A loop phenylalanine, touched by three side chains of the starting binder, is the landmark of this site on ribosomal RNA large subunit methyltransferase H from Oligoflexales. The binder is a 63-residue minibinder with two helices.

Target sequence: MKIQIVKVGKPADKTYLQLAKKYETRLKSFCKLDSRILKAQDGVEKSTRDLLAKLDIDPTTLRPDPGHVIYTLDERGRNFSSPDLAKTLRTSIDDGRVKTVSFVIGGPYGVPEELKKASQHVWSLSNAVFPSDMAWVMVWEQVYRASTIIRGTSYHHA

Starting binder: MTREEFRASMRELRAKAKKLDAIDDADGDDMDELAAILEEALRLIREQEGPDGPLRPEDFRFP

Structure prediction before any mutation:
């Protein structure tokens, strides 16, 4: 099973880019990992079609490949505790049929409704609106934390 | 908290994160400190209420 973290729009803040890389480096020791930064497109319709295509989602049915589990980040989504995220990821690991788990972080305008409809999970870090680059780093940390819980590896909580 | 207090707290957390970013060979204690910084930042964002209204993009910009 591969974990894929997808950000729409190039990170503008060098500090957040480098912090995300620290988590990427450590997470690669636990799993197959892919980090993707997708170009933000002008126009809602073109941006939506491009994003769906890059995630191999049929734009007519809004169904991803059967082995592709998608988490979309949105402030209106569900809050997951770190143990809840770890449990959900463990279920996907144990399912043998799941080949890819993707976490998608939108740009300044969020993710399109079509992607949320195609996602098995819509995940909220906070009900408040905050920068997508910061959300992206927090997703890296939360996925890393969940992976340490799954593997029983120490990740200090002091 | 006021908007200015929020911005000052976020600047401080970013400065701490920048110091950790400079460490090429971060260990487990460094990663735990980074996690604490990110958790505190998220806590401040989630709990932001004040007389100055909702958070704006400029509240996350640092000189």
């Amino acid at each position: 099973m591969k974990i894929q973290i997808v950000k729409v729009g190039k990170p503008a803040d060098k500090t957040y880019l480098q912090l995300a890389k620290k988590y990427e480096t450590r997470l690669k020791s636990f799993c197959k990992l892919d980090s993707r930064i997708l170009k933000a497109q002008d126009g809602v319709e073109k941006s939506t079609r491009d994003l769906l295509a890059k995630l191999d989602i049929d734009p007519t049915t809004l169904r991803p490949d059967p082995g592709h589990v998608i988490y979309t980040l949105d402030e209106r989504g569900r809050n997951f505790s770190s143990p809840d995220l770890a449990k959900t990821l463990r279920t996907s690991i144990d399912d043998g049929r799941v080949k890819t788990v993707s976490f998608v972080i939108g740009g300044p305008y969020g993710v399109p409704e079509e992607l949320k409809k195609a996602s098995q999970h819509v995940w909220s870090l906070s009900n408040a609106v905050f920068p997508s680059d910061m959300a992206w780093v927090m997703v890296w940390e939360q996925v890393y934390r969940a992976s340490t819980i799954i593997r029983g590896t120490s990740y200090h909580h002091a | 908290m006021t908007r200015e207090e929020f911005r000052a707290s976020m600047r401080e957390l970013r400065a701490k994160a920048k110091k950790l970013d400079a460490i090429d060979d971060a260990d487990g204690d460094d990663m735990d400190e980074l996690a604490a910084i990110l958790e505190e930042a998220l806590r401040l964002i989630r709990e932001q209420e004040g007389p100055d209204g909702p958070l704006r993009p400029e509240d996350f910009r640092f000189p």

Every structure and outcome here is computed, and none is measured. Each variant mutates the template, the best binder so far, and its mutations carry forward only if it becomes the new template.

## Variant 1

Problem: Binder Met10 rests against target Met134, and the Ala26 backbone hydrogen-bonds to target Arg26. What does Met10Tyr + Ala26Tyr do?

Solution: The pair is predicted to destabilize the complex. No reliable binding geometry emerges, so contacts cannot show which tyrosine is responsible.

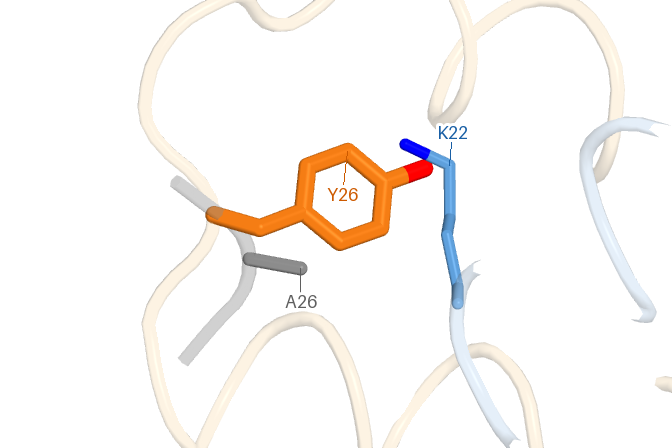
Ala26Tyr beside target Lys22, with the old side chain gray, the new one orange and the target blue. The close-ups each come from a single predicted structure, whose polar contacts are dashed; the description keeps to bonds found in a majority of the models.

## Variant 2

Problem: In binder helix 2, Asp29 has no lasting partner and Ala35 lies against target Tyr155. How does Asp29Ile + Ala35Arg fare?

Solution: This variant is expected to be a weaker binder, and its placement is uncertain. Arg35 might be repelled by nearby target Arg145, but neither mutation is tested alone.

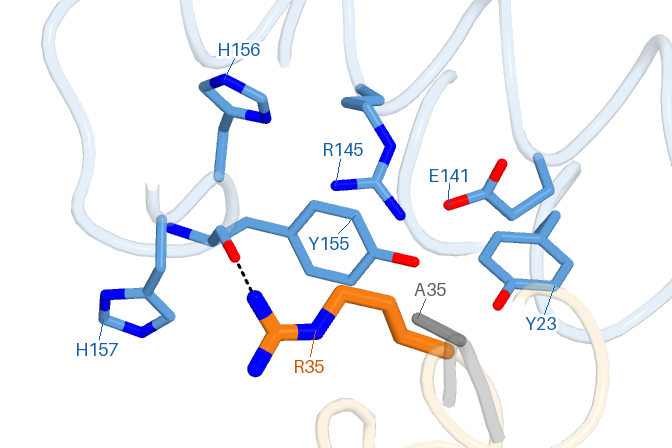
Ala35Arg with target Glu141, Arg145 and Tyr155.

## Variant 3

Problem: Binder Leu42, in helix 2, sits among target Leu125, Phe130 and Met138. What follows from Leu42Met?

Solution: The mutation is predicted to diminish binding. Its contacts cannot be assigned reliably, but branched leucine may fit this hydrophobic patch better than the longer, more flexible methionine.

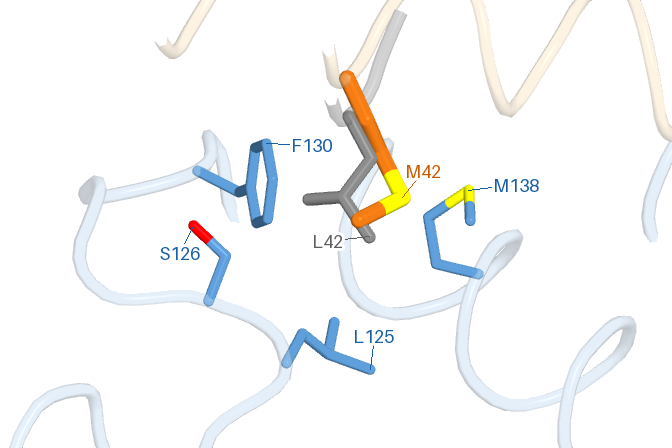
Leu42Met among target Leu125, Phe130 and Met138.

## Variant 4

Problem: Gly28, at the start of binder helix 2, only grazes target Arg26. What is the effect of Gly28Asp?

Solution: The modelled interface improves greatly, and this becomes the template. Asp28 forms a salt bridge with target Arg26, which probably explains the gain, even as binder Met10 loses contact with target Met134.

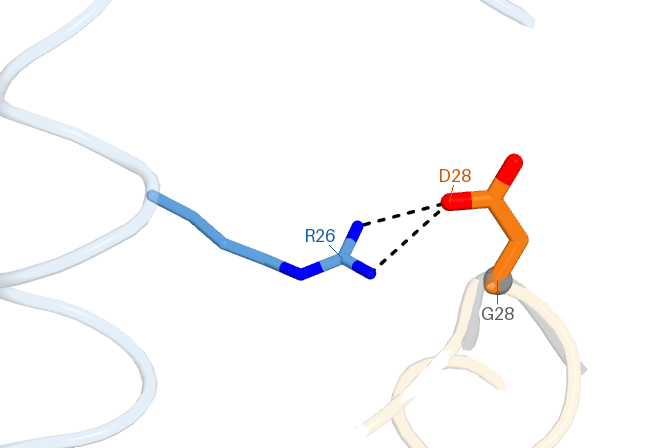
Gly28Asp beside target Arg26.

## Variant 5

Problem: Binder Lys18 in helix 1 brushes target Thr15, and loop residue Leu55 skims target Ala128 and Val129. What does Lys18Gln + Leu55Asn do?

Solution: It is predicted to be strongly deleterious, and no dependable bound arrangement is found. Such faint original contacts do not explain so large a loss.

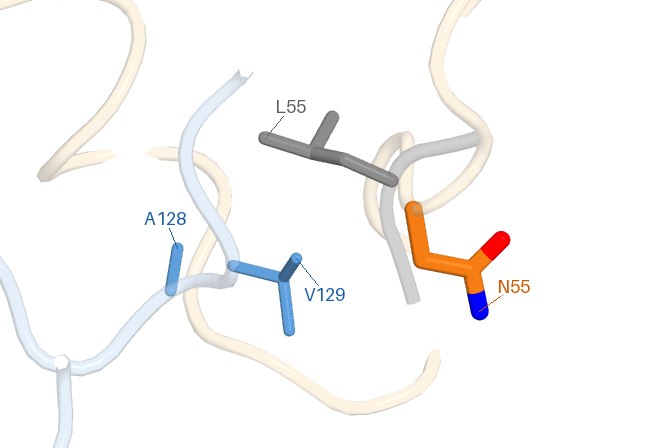
Leu55Asn near target Ala128 and Val129.

## Variant 6

Problem: In binder helix 1, Ala17 scarcely reaches target Leu19. Asp21 contacts target Gln18 and hydrogen-bonds to target Thr15 and, through the backbone, Lys22. How does Ala17Leu + Asp21Ala fare?

Solution: The pair is predicted to boost binding and joins the template. Both new side chains meet target Leu19, while position 21 loses its Thr15 hydrogen bond but keeps the backbone one. Binder Met10 regains target Met134, and Ala35 gains target Glu141. Burying Leu19 plausibly helps, though the credit cannot be divided.

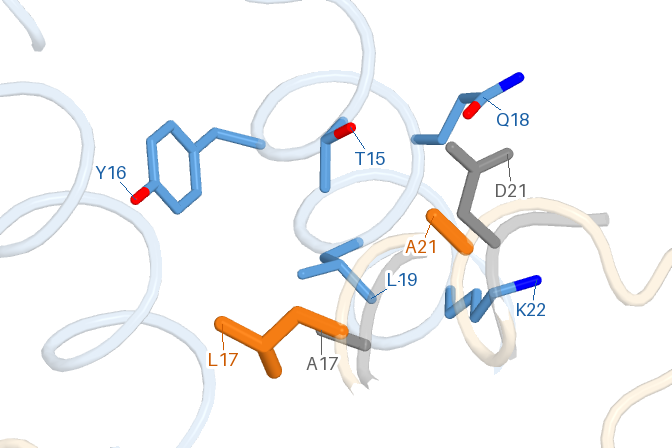
Ala17Leu + Asp21Ala with target Thr15, Gln18, Leu19 and Lys22.

## Variant 7

Problem: Leu34 in binder helix 2 leans on target Leu19 and Tyr23. What happens with Leu34His?

Solution: The modelled interface deteriorates sharply. His34 keeps both partners and adds a hydrogen bond to Tyr23, but binder Leu20, Ala35 and Leu38 lose contacts with target Lys22, Tyr155 and Tyr23, respectively. The new bond probably cannot repay the cost of burying a polar ring.

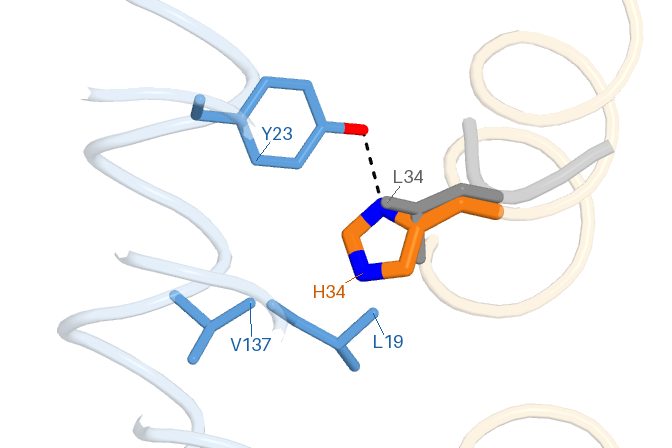
Leu34His among target Leu19, Tyr23 and Val137.

## Variant 8

Problem: Binder Met10 touches target Met134, while Arg46 in helix 2 contacts target Ser126 and hydrogen-bonds to the target's Leu125 backbone. What does Met10Gln + Arg46Lys do?

Solution: A weaker binder is expected. Gln10 has no stable partner, and the shorter Lys46 keeps Ser126 but loses the hydrogen bond. Either loss could contribute.

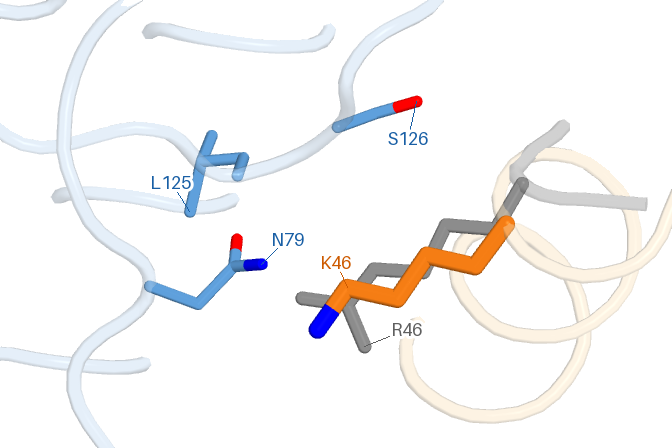
Arg46Lys near target Asn79, Leu125 and Ser126.

## Variant 9

Problem: Binder Ala35 now lies against target Glu141 and Tyr155. What comes of Ala35Gly?

Solution: The mutation is predicted to be neutral, so the template stays. Gly35 makes only glancing contacts, suggesting that the alanine methyl group contributes little.

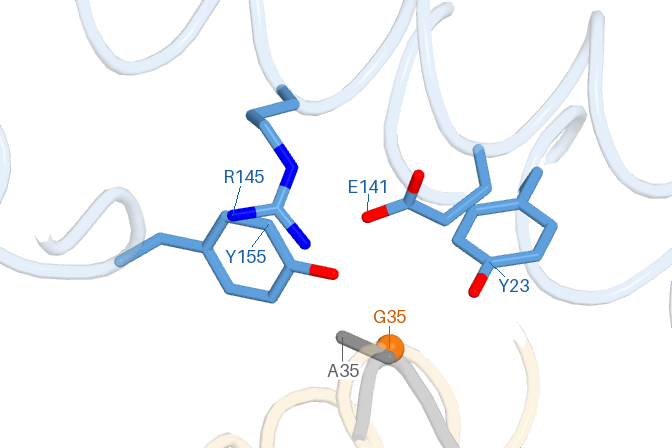
Ala35Gly with target Tyr23, Glu141, Arg145 and Tyr155.

## Variant 10

Problem: Binder Arg46 bonds to the target's Leu125 backbone, and loop residue Glu49 grazes target Asn127 and Ala128. How does Arg46Lys + Glu49Tyr fare?

Solution: Predicted binding is about unchanged. Lys46 again loses the hydrogen bond, Tyr49 hardly reaches Ala128, and binder Leu55 gains contact with target Val129. The bond may be dispensable, which would implicate Met10Gln in variant 8, though compensation here is possible.

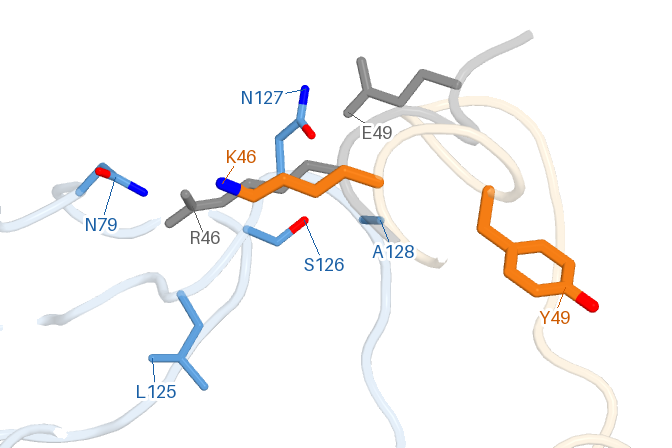
Arg46Lys + Glu49Tyr with target Leu125, Ser126, Asn127 and Ala128.

## Variant 11

Problem: Binder Ala35 meets target Glu141 and Tyr155, and Leu42 meets target Leu125, Phe130 and Met138. What does Ala35Phe + Leu42Met do?

Solution: The combination is predicted to destabilize the complex. Met42 retains only Met138, Phe35 lies against target Glu141 and Arg145, and binder Glu39 loses its salt bridge to Arg145. Leu42Met is the likelier cause, given variant 3.

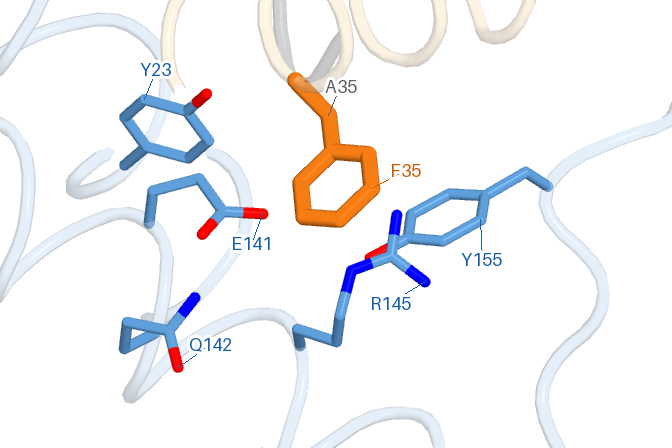
Ala35Phe near target Glu141, Arg145 and Tyr155.

## Variant 12

Problem: Binder Ala21 nestles against target Thr15, Gln18 and Leu19, while Leu42 occupies the patch around target Phe130. What follows from Ala21Met + Leu42Ile?

Solution: This is expected to be a much weaker binder, with no trustworthy placement on the target. Methionine may crowd position 21, or isoleucine's different branching may fit poorly at 42.

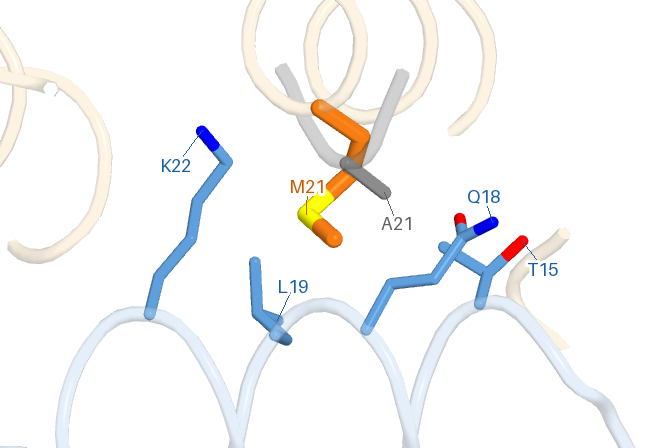
Ala21Met among target Thr15, Gln18, Leu19 and Lys22.

## Variant 13

Problem: Arg14 in binder helix 1 forms a salt bridge with target Asp13 and a hydrogen bond with target Thr15. Ala35 touches target Glu141 and Tyr155. How does Arg14Tyr + Ala35Trp fare?

Solution: The modelled interface holds about level. Tyr14 hydrogen-bonds to both former partners and reaches target Tyr16. Trp35 contacts target Glu141 and Arg145, and the Arg145 salt bridge passes from binder Glu39 to Asp32. These exchanges may cancel out.

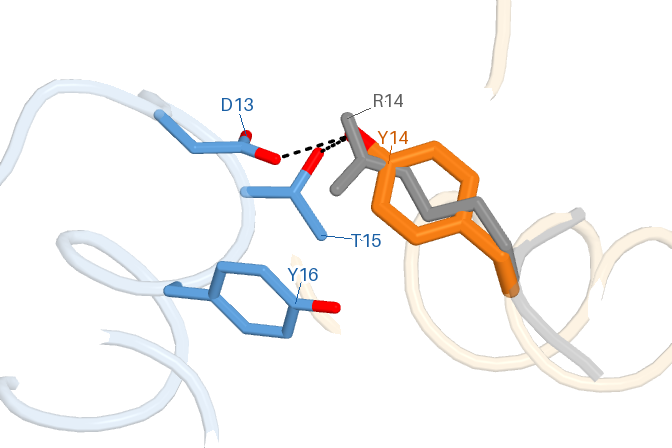
Arg14Tyr beside target Asp13, Thr15 and Tyr16.

## Variant 14

Problem: Binder Arg14 engages target Asp13 and Thr15, while Glu39 in helix 2 pairs with target Arg145 near the like-charged target Glu141. What does Arg14Phe + Glu39Asp do?

Solution: The pair is predicted to be beneficial and enters the template. Phe14 gives up the polar bonds and rests on target Thr15 and Tyr16, while Asp39 keeps both charged neighbours. Aromatic packing may outweigh the lost salt bridge, but the shorter acid could also matter.

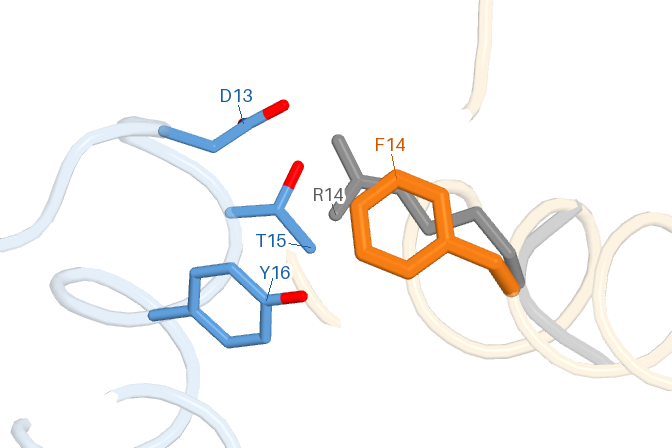
Arg14Phe beside target Asp13, Thr15 and Tyr16.

## Variant 15

Problem: Binder Lys18 brushes target Thr15, and Asp32 in helix 2 now touches target His156. What is the effect of Lys18Arg + Asp32Arg?

Solution: The mutations are predicted to be neutral. Arg18 forms a salt bridge with target Asp13, and Arg32 hydrogen-bonds to target Ser154 and contacts Tyr155. Competition from water may leave these polar bonds little net value.

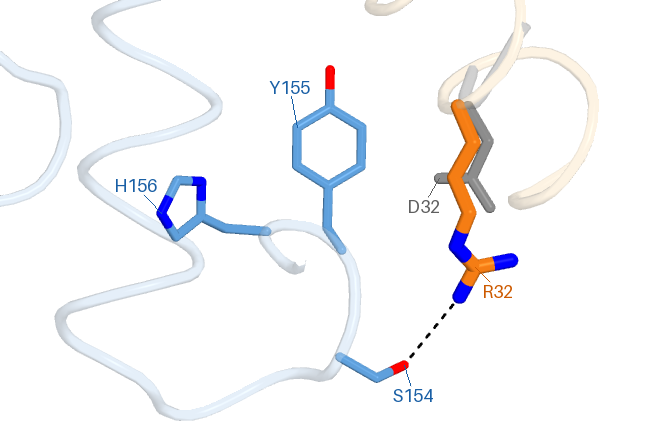
Asp32Arg with target Ser154, Tyr155 and His156.

## Variant 16

Problem: Lys19 in binder helix 1 has no lasting partner, and Ala35 touches target Glu141. How does Lys19Arg + Ala35Gly fare?

Solution: An equally strong binder is expected, roughly speaking. Arg19 remains unengaged and Gly35 only skims the target, again suggesting that the methyl group matters little.

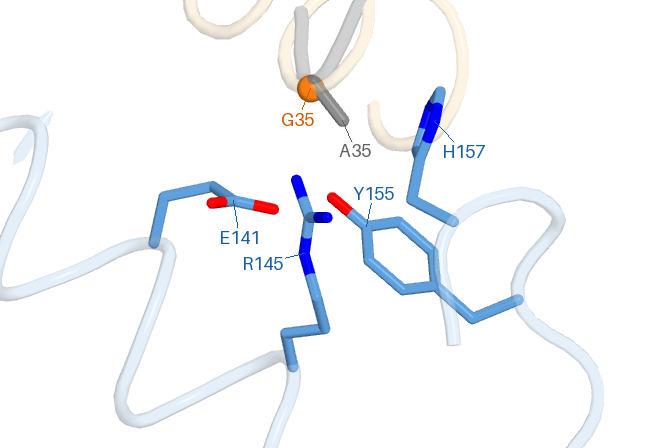
Ala35Gly near target Glu141, Arg145, Tyr155 and His157.

## What the target wants

The best design is variant 14, carrying Arg14Phe + Ala17Leu + Asp21Ala + Gly28Asp + Glu39Asp. Its interface is confidently modelled, and it is expected to be a much stronger binder than the starting design.

Final binder: MTREEFRASMRELFAKLKKLAAIDDADDDDMDELAAILDEALRLIREQEGPDGPLRPEDFRFP

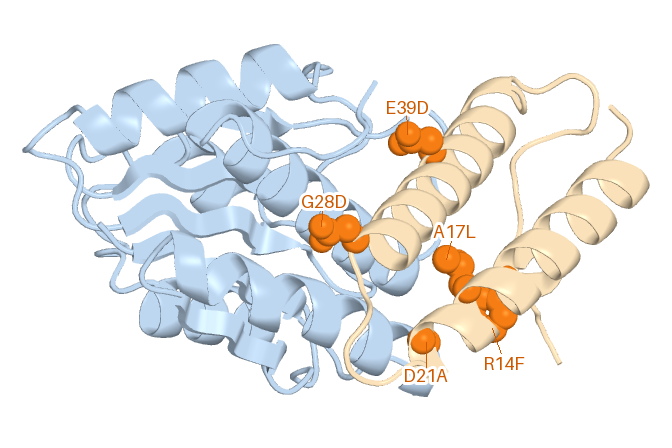
The final complex, with the target pale blue, the binder pale orange and the side chains that differ from the start as orange spheres.

The predictions most clearly favor aspartate at binder position 28, facing target Arg26. Along helix 1 they favor a nonpolar face of Phe14, Leu17 and a small Ala21 over target Thr15, Tyr16 and Leu19, although each arrived in a paired mutation. The same caveat applies to binder Asp39, opposite target Arg145.

They also favor keeping leucine at binder position 34, against target Leu19 and Tyr23, and at 42, against target Leu125, Phe130 and Met138. Binder Met10 is probably worth retaining. Binder Met31, Leu38, Ile45 and Phe60 supply further packing but are untested.

Extra polar contacts from binder positions 18 and 32 bring no predicted gain together, and position 35 accepts glycine. The predictions argue against histidine at 34 and methionine at 42, and, less certainly, against a bulky residue at 21 or isoleucine at 42.